The target was a glutaredoxin, a small thiol-based redox protein, from a Candidatus Woesearchaeota archaeon, and the binder was a 118-residue nanobody. The structures and outcomes described here came from a prediction model rather than from measurement, and real binding may differ.

Target sequence: MVHNITLYQFEDCPFCAKVRAKLEELNLEYEKVNVSRDREDETRVVLREKSNVSTVPVIDIDGEFIGDSDPIIQKLESMG

Starting nanobody: QVQLVESGGGLVQAGGSLRLSCVVSGSYSSILREGWYRQAPGKQRELVAAILVHLGPLYVDSVKGRFTISKDNAKKTVYLQMNSLKPEDTADYFCNLKLNDPDNPEVWGQGTQVTVSS

Predicted structure:
């Protein structure tokens, strides 16, 4: 099954790097979206509403939004 | 480099319509957000509408149901369809792109004036 995966992140964020590494380890295709560091940026506001976290990383897997690196990694491991 | 050229502003009677266009030219990787902002005299610039990548369109409450943001990727053009215009919509309207590069560079147009007479 092919998943539609989007990772909302910063390039220099260590927790985001853990998620990128896991995605690559599992050979999961994904798109990176580099969001603003300003938590009041409109994209950040929408992400907080969908994920219930105010930080990055946030992943969207087939419409399910998951925040924080450890829950994200647990979900990714269950997929592959 | 990326350049934005707005058009479609002008003078219109209350209740009327205008369509703003923003032509995007130059070389860029991918777009995080396309947006229309406005600035009325003596006020701060405010968001009107945006297309957030993968998250869809967003509108401020005062324009919901009256304005529609859209884009034509083939023409590299972002539109703002403005219907049921009110004098309160009078402002300079600015197109803005935020790019998906790690530093999130923003590009602004020069603006196009919209004047709605009562």
């Amino acid at each position: 099954m092919v998943h539609n995966i989007t990772l909302y992140q910063f390039e220099d964020c260590p927790f985001c790097a853990k998620v990128r590494a896991k995605l690559e380890e599992l050979n999961l295709e994904y798109e990176k979206v580099n969001v603003s560091r300003d938590r009041e940026d409109e994209t950040r506001v929408v992400l907080r509403e969908k994920s219930n976290v105010s930080t990055v990383p946030v992943i969207d897997i087939d419409g399910e939004f998951i925040g924080d690196s450890d829950p994200i990694i647990q979900k990714l491991e269950s997929m592959g | 480099q990326v350049q934005l050229v707005e058009s479609g502003g002008g003078l219109v009677q209350a209740g009327g319509s205008l369509r703003l266009s923003c032509v995007v030219s130059g070389s860029y990787s991918s777009i995080l957000r396309e947006g229309w902002y406005r600035q009325a005299p003596g006020k701060q610039r405010e968001l009107v509408a945006a297309i957030l990548v993968h998250l869809g369109p967003l509108y401020v409450d005062s324009v919901k149901g009256r304005f529609t943001i859209s884009k034509d990727n083939a023409k590299k053009t972002v539109y703002l369809q403005m219907n049921s215009l009110k004098p309160e919509d009078t402002a300079d309207y600015f197109c803005n792109l935020k790019l998906n590069d790690p530093d999130n560079p923003e590009v602004w147009g020069q603006g196009t004036q919209v004047t709605v007479s009562s």

The site on the target combined strand residues (Thr6, Tyr8, Glu31 to Asn34, Phe65), loop residues (Glu11, Val35 to Arg37, Asp41) and a helical face (Glu42, Thr43, Val46, Leu47, Lys50). Residues are numbered sequentially along each chain, not by an antibody scheme. Each mutant was built on and compared with the template, the best design up to that point. All substitutions were in the nanobody.

## Mutant 1

This mutant had phenylalanine in place of Arg33 (CDR1) and Leu52 (CDR2), isoleucine in place of Leu55 (CDR2) and lysine in place of Asp101 (CDR3). On the target, Arg33 had formed salt bridges with Asp41 and Glu42, Leu52 had rested against Glu42 and Val46, Leu55 had lain among Tyr8, Val46, Lys50 and Phe65, and Asp101 had grazed Asn34.

It was predicted to bind more weakly. Phe52 reached the target's Tyr8 and Thr43, but Phe33 could not pair with the acids, and Ile55 retained only Val46 and Phe65. New salt bridges elsewhere apparently did not compensate.

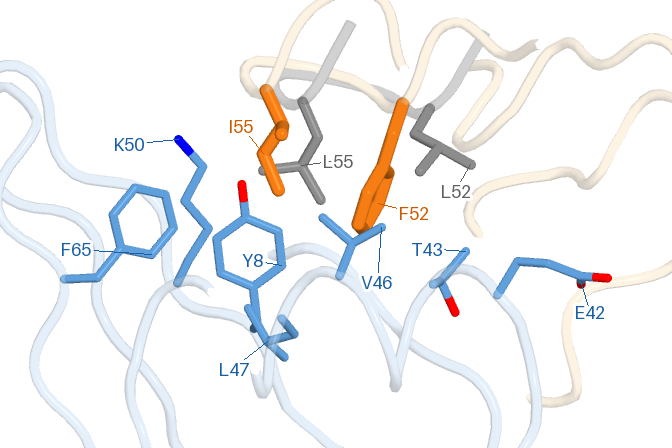
Isoleucine in place of Leu55 and phenylalanine in place of Leu52, near target Tyr8, Val46 and Phe65, with old side chains gray, new ones orange and target residues blue. Throughout, dashed lines are the polar contacts of just the one model drawn; the description keeps to bonds found in a majority of the models.

## Mutant 2

Histidine in place of Leu52, which contacted the target's Glu42 and Val46, accompanied leucine in place of CDR3's Lys98, which paired with its Asp41. Predicted binding was much worse, and the model found no reliable arrangement of the complex. A polar ring may have suited Val46 poorly, though the lost salt bridge could also have mattered.

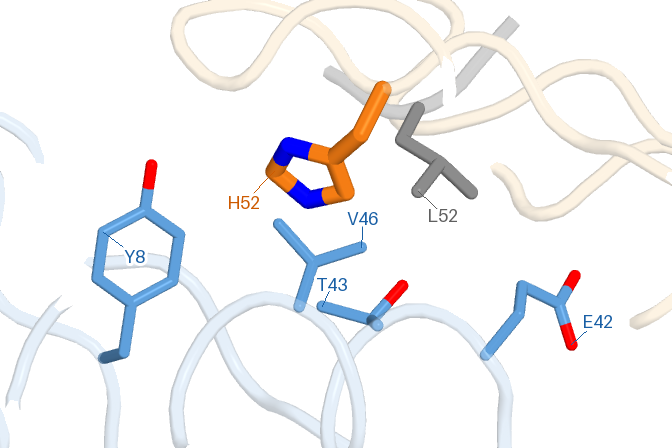
Histidine in place of Leu52, with target Tyr8, Glu42, Thr43 and Val46.

## Mutant 3

Asparagine in place of Leu52 again altered the residue beside the target's Val46, while leucine in place of Pro102 changed a CDR3 contact with its Glu11. The pair was predicted to be strongly deleterious. No dependable structure emerged, but losing a nonpolar contact and loosening the loop were both plausible costs.

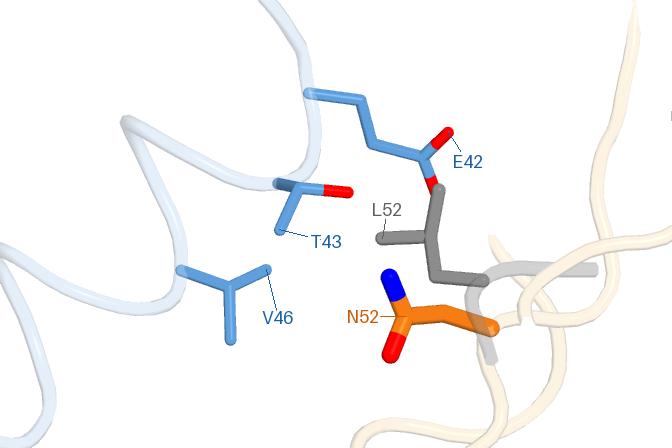
Asparagine in place of Leu52, with target Glu42, Thr43 and Val46.

## Mutant 4

Serine in place of Leu32 (CDR1) was combined with valine in place of Leu55. Leu32 had only brushed target Val33 to Val35, whereas Leu55 had filled the patch around Tyr8 and Val46. The mutant was predicted to bind worse. Ser32 remained marginal, and Val55 merely skimmed Tyr8, Val46 and Lys50 and lost Phe65, suggesting that valine was too short here.

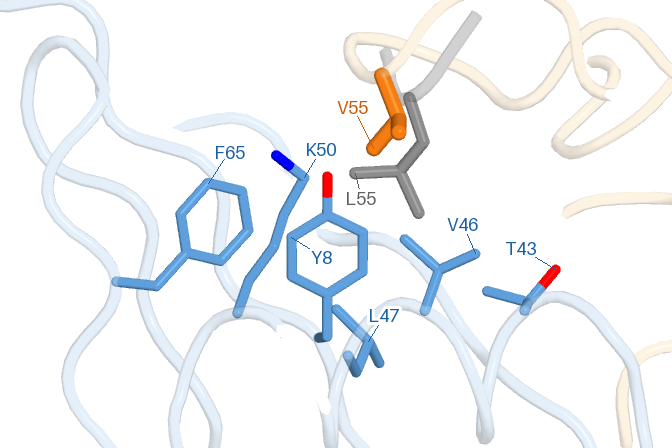
Valine in place of Leu55, among target Tyr8, Val46, Lys50 and Phe65.

## Mutant 5

Here isoleucine in place of Leu55, at the target's Tyr8 patch, came with leucine in place of CDR3's Asn104, which hydrogen-bonded to the target backbone at Asn34 and Ser36. Much weaker binding was predicted, with no trustworthy placement of the nanobody. Leucine's side chain cannot form hydrogen bonds, which may have compounded a poorer fit at position 55.

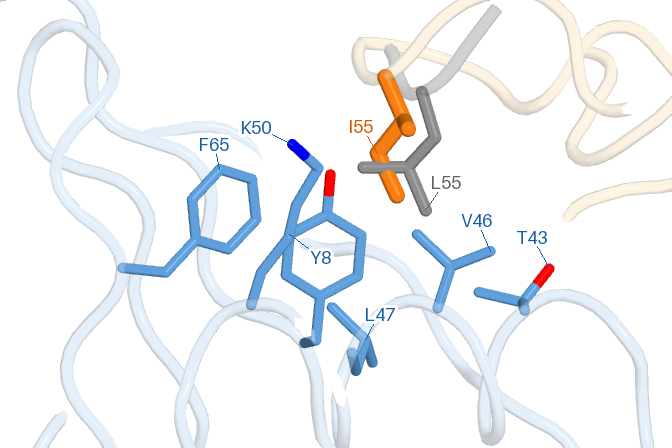
Isoleucine in place of Leu55, among target Tyr8, Val46, Lys50 and Phe65.

## Mutant 6

The substitutions were valine in place of Leu58 (CDR2), which leaned on the target's Glu42, and threonine in place of Asp101, which lightly touched its Asn34. This mutant was predicted to bind more tightly and became the template. Val58 only grazed Val46, Thr101 stayed peripheral, and the nanobody's Asn100 lost a backbone hydrogen bond to Asn34, so the contacts did not explain the gain.

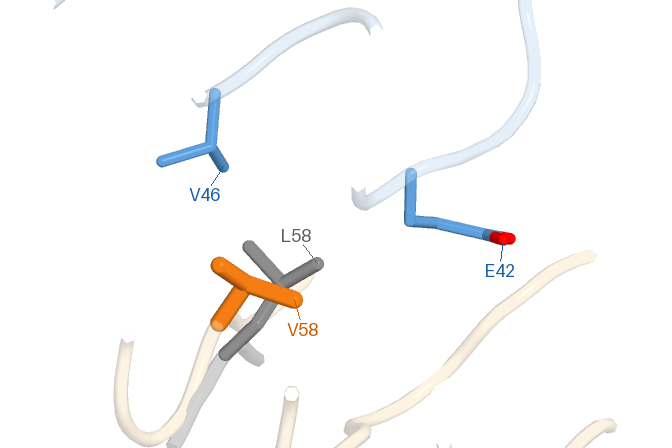
Valine in place of Leu58, with target Glu42 and Val46.

## Mutant 7

Valine in place of Leu32 was paired with glutamate in place of Lys98. Leu32 had been loosely in touch with target Val33 to Ser36 and Thr43, and Lys98 had formed a salt bridge with Asp41.

The combination was predicted to be beneficial, and both substitutions were carried forward. Val32 settled against the target's Val33, and the nanobody's Asn104 gained contact with Val35. Glu98, however, put a negative charge near Asp41. Better packing may have outweighed that repulsion, but neither substitution was tested alone.

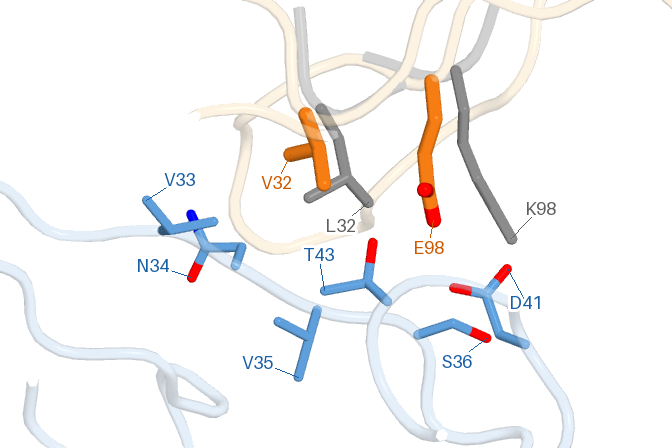
Valine in place of Leu32 and glutamate in place of Lys98, with target Val33, Asn34 and Asp41.

## Mutant 8

Arginine in place of Val53 changed a CDR2 residue that lay against the target's Val33. It came with alanine in place of Ile31, threonine in place of Pro57 and glutamate in place of Pro105, positions without lasting target contact.

The mutant was predicted to bind better and was adopted as the template. Arg53 formed a salt bridge with the target's Glu31, and Asn104 moved a hydrogen bond from the backbone of Ser36 to that of Val35. The charge pair was the most direct explanation, although the other substitutions, still out of contact, could have influenced loop shape.

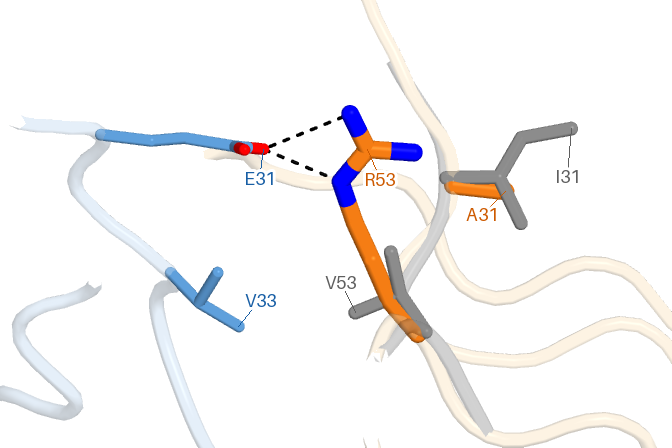
Arginine in place of Val53 and alanine in place of Ile31, with target Glu31 and Val33.

## Mutant 9

This mutant carried threonine in place of Val32, tyrosine in place of Leu52, arginine in place of Val58 and leucine in place of Pro102. The old residues had met target Val33, Glu42 and Val46, the same pair faintly, and Glu11, respectively.

It was predicted to bind more weakly. Thr32 and Leu102 kept their partners, Tyr52 hydrogen-bonded to Glu42, and Arg58 paired with Glu49. The nanobody's framework Leu47 lost Glu42 and Asn104 lost its bond to Val35, so the bulkier residues may have shifted the interface.

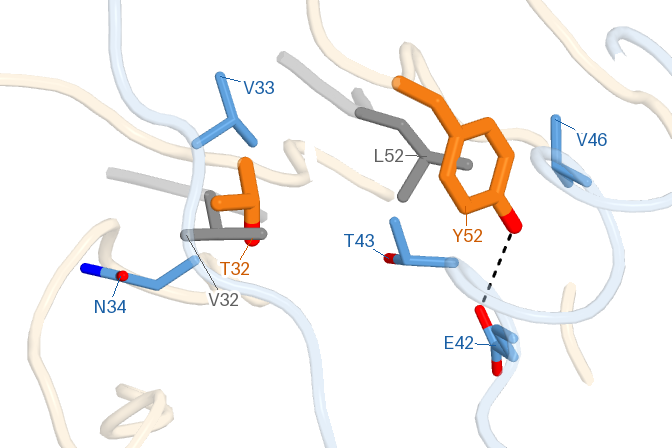
Tyrosine in place of Leu52 and threonine in place of Val32, with target Val33, Glu42 and Val46.

## Mutant 10

Arginine in place of Leu52 and tyrosine in place of Leu55 changed both residues covering the target's Val46; Leu55 by now also reached the target's Leu47. The result was predicted to be strongly deleterious, and the complex could not be modelled with confidence. A long charged chain and a large ring may have crowded this largely nonpolar surface.

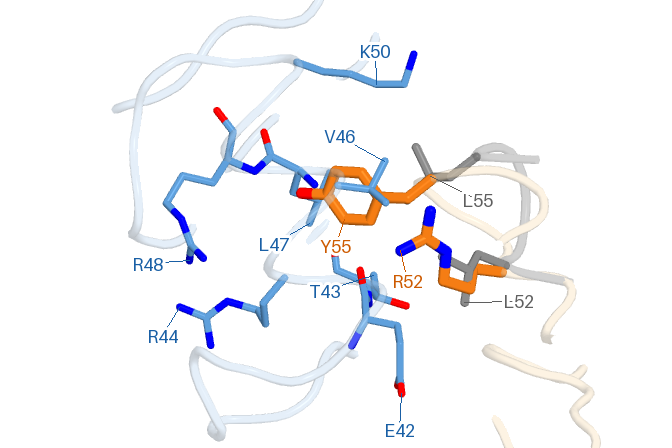
Tyrosine in place of Leu55 and arginine in place of Leu52, overlaid on the template's pose, with target Glu42, Val46, Leu47 and Lys50.

## Mutant 11

Isoleucine in place of Leu52, beside target Glu42 and Val46, was tried with glycine in place of Pro102, beside Glu11. Predicted binding was worse. Ile52 exchanged Glu42 for Thr43, Gly102 scarcely reached Glu11, and Asn104 lost its bond to Val35. Altered branching at position 52 or a more flexible CDR3 could have been responsible.

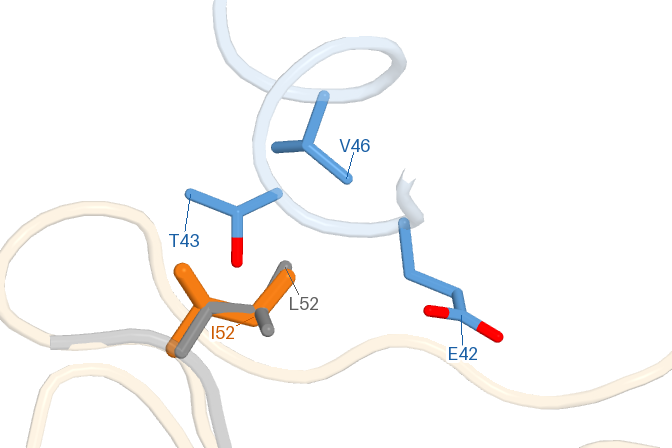
Isoleucine in place of Leu52, with target Glu42, Thr43 and Val46.

## Mutant 12

Tryptophan in place of Val58, which had skirted target Glu42 and Val46, accompanied serine in place of Asn104, which had bonded to the backbone of Asn34 and Val35. The mutant was predicted to bind more weakly. Trp58 lay against Glu42, but the nanobody's Arg33 lost its salt bridge to that residue. Ser104 made only glancing contact, probably being too short to replace asparagine's hydrogen bonds.

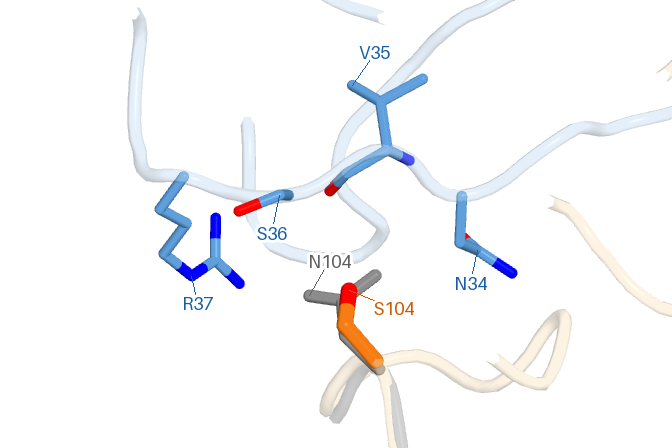
Serine in place of Asn104, beside target Asn34 to Arg37.

## Mutant 13

Lysine stood in place of Arg33, Arg53 and Asn104, and valine in place of Leu52. The arginines had paired with the target's acids, Asn104 had held its backbone, and Leu52 had covered Glu42 and Val46.

Binding was predicted to be far worse. Lys33 and Lys53 preserved the salt bridges, but Val52 touched only Thr43, and Lys104 lay along Val35 and Ser36 without hydrogen bonds. Retaining the charge pairs therefore seemed insufficient.

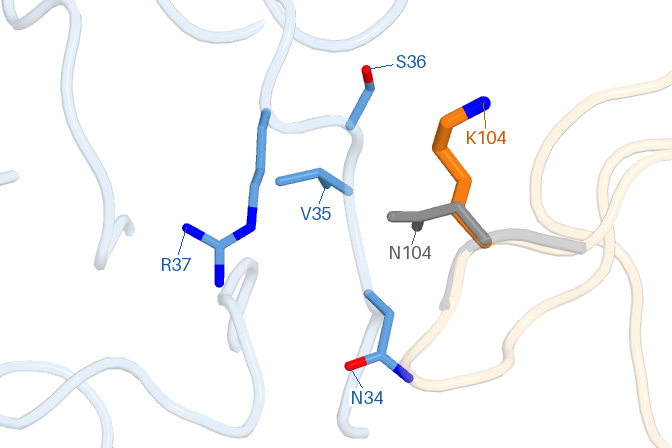
Lysine in place of Asn104, beside target Asn34 to Arg37.

## Mutant 14

Valine in place of Leu55, at the target's Tyr8 patch, was combined with leucine in place of Pro102, at its Glu11. The mutant was predicted to bind much more weakly. Leu102 kept Glu11, but Val55 fell short of the target's Leu47 and Phe65, and the nanobody's Asn100 lost a hydrogen bond to Asn34. An underfilled patch and a disturbed CDR3 may both have contributed.

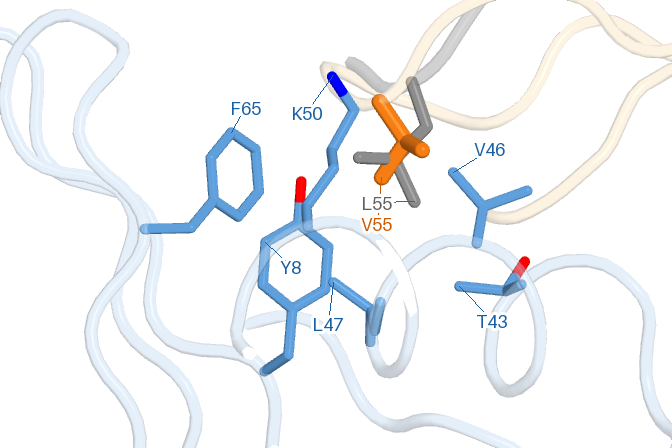
Valine in place of Leu55, among target Tyr8, Val46, Leu47 and Phe65.

## Mutant 15

The substitutions were arginine in place of Ser30, glutamine in place of Arg53, tyrosine in place of Leu55 and glycine in place of Asn104. Ser30 had grazed the target's Glu31 and Arg53 had paired with it, Leu55 had occupied the Tyr8 patch, and Asn104 had held the backbone. The set was predicted to be strongly deleterious. No reliable complex was obtained, perhaps because several anchors were altered together.

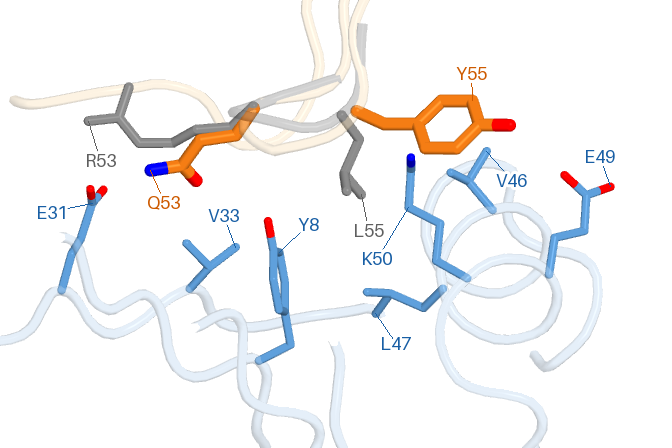
Tyrosine in place of Leu55 and glutamine in place of Arg53, overlaid on the template's pose, with target Tyr8, Glu31 and Val46.

## Mutant 16

Valine in place of Leu55, at the Tyr8 patch, came with arginine in place of Pro102, next to the target's Glu11. Far weaker binding was predicted, and the nanobody's position was uncertain. Any attraction between arginine and Glu11 apparently failed to offset the shorter residue at position 55 or the loss of proline.

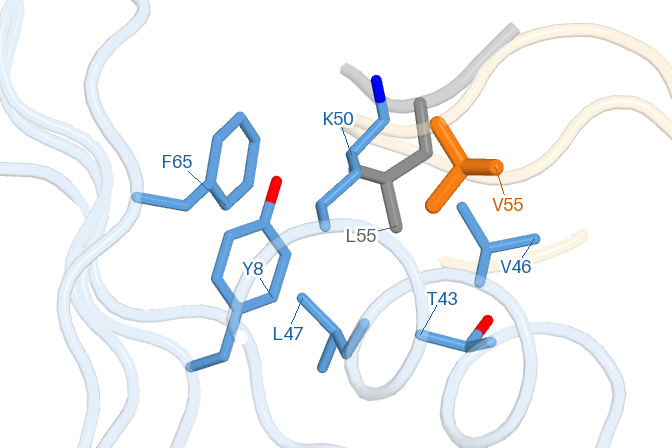
Valine in place of Leu55, overlaid on the template's pose, with target Tyr8, Val46, Leu47 and Phe65.

## Final design

Mutant 8 was the best design overall, predicted to bind far more tightly than the starting nanobody through a confidently modelled interface. It carried Ala31, Val32, Arg53, Thr57, Val58, Glu98, Thr101 and Glu105.

Final nanobody: QVQLVESGGGLVQAGGSLRLSCVVSGSYSSAVREGWYRQAPGKQRELVAAILRHLGTVYVDSVKGRFTISKDNAKKTVYLQMNSLKPEDTADYFCNLELNTPDNEEVWGQGTQVTVSS

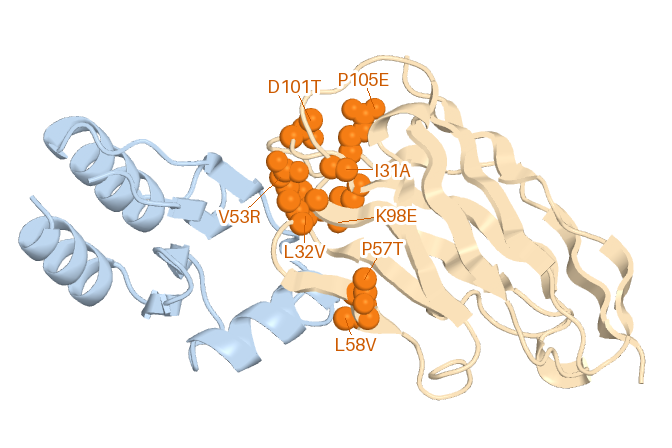
The final complex, with the target pale blue, the nanobody pale orange and side chains that differ from the start as orange spheres.

## What the predictions favored

The predictions favored leucine at nanobody positions 52 and 55, covering the target's Val46 and the patch around Tyr8 and Phe65. Arginines at 33 and 53 met the acids Asp41, Glu42 and Glu31, with His54 also hydrogen-bonding to Glu31. In CDR3, asparagines at 100 and 104 gripped the target backbone from Lys32 to Val35, and Pro102 rested against Glu11. Compact valines suited positions 32 and 58, whereas a positive charge at 98 was dispensable.

The predictions disfavored shorter, beta-branched or aromatic residues at 52 and 55, polar or charged ones at 52, bulky ones at 58, and replacement of Pro102 or Asn104. Because every mutant combined substitutions, these preferences were inferred from recurring patterns rather than isolated effects.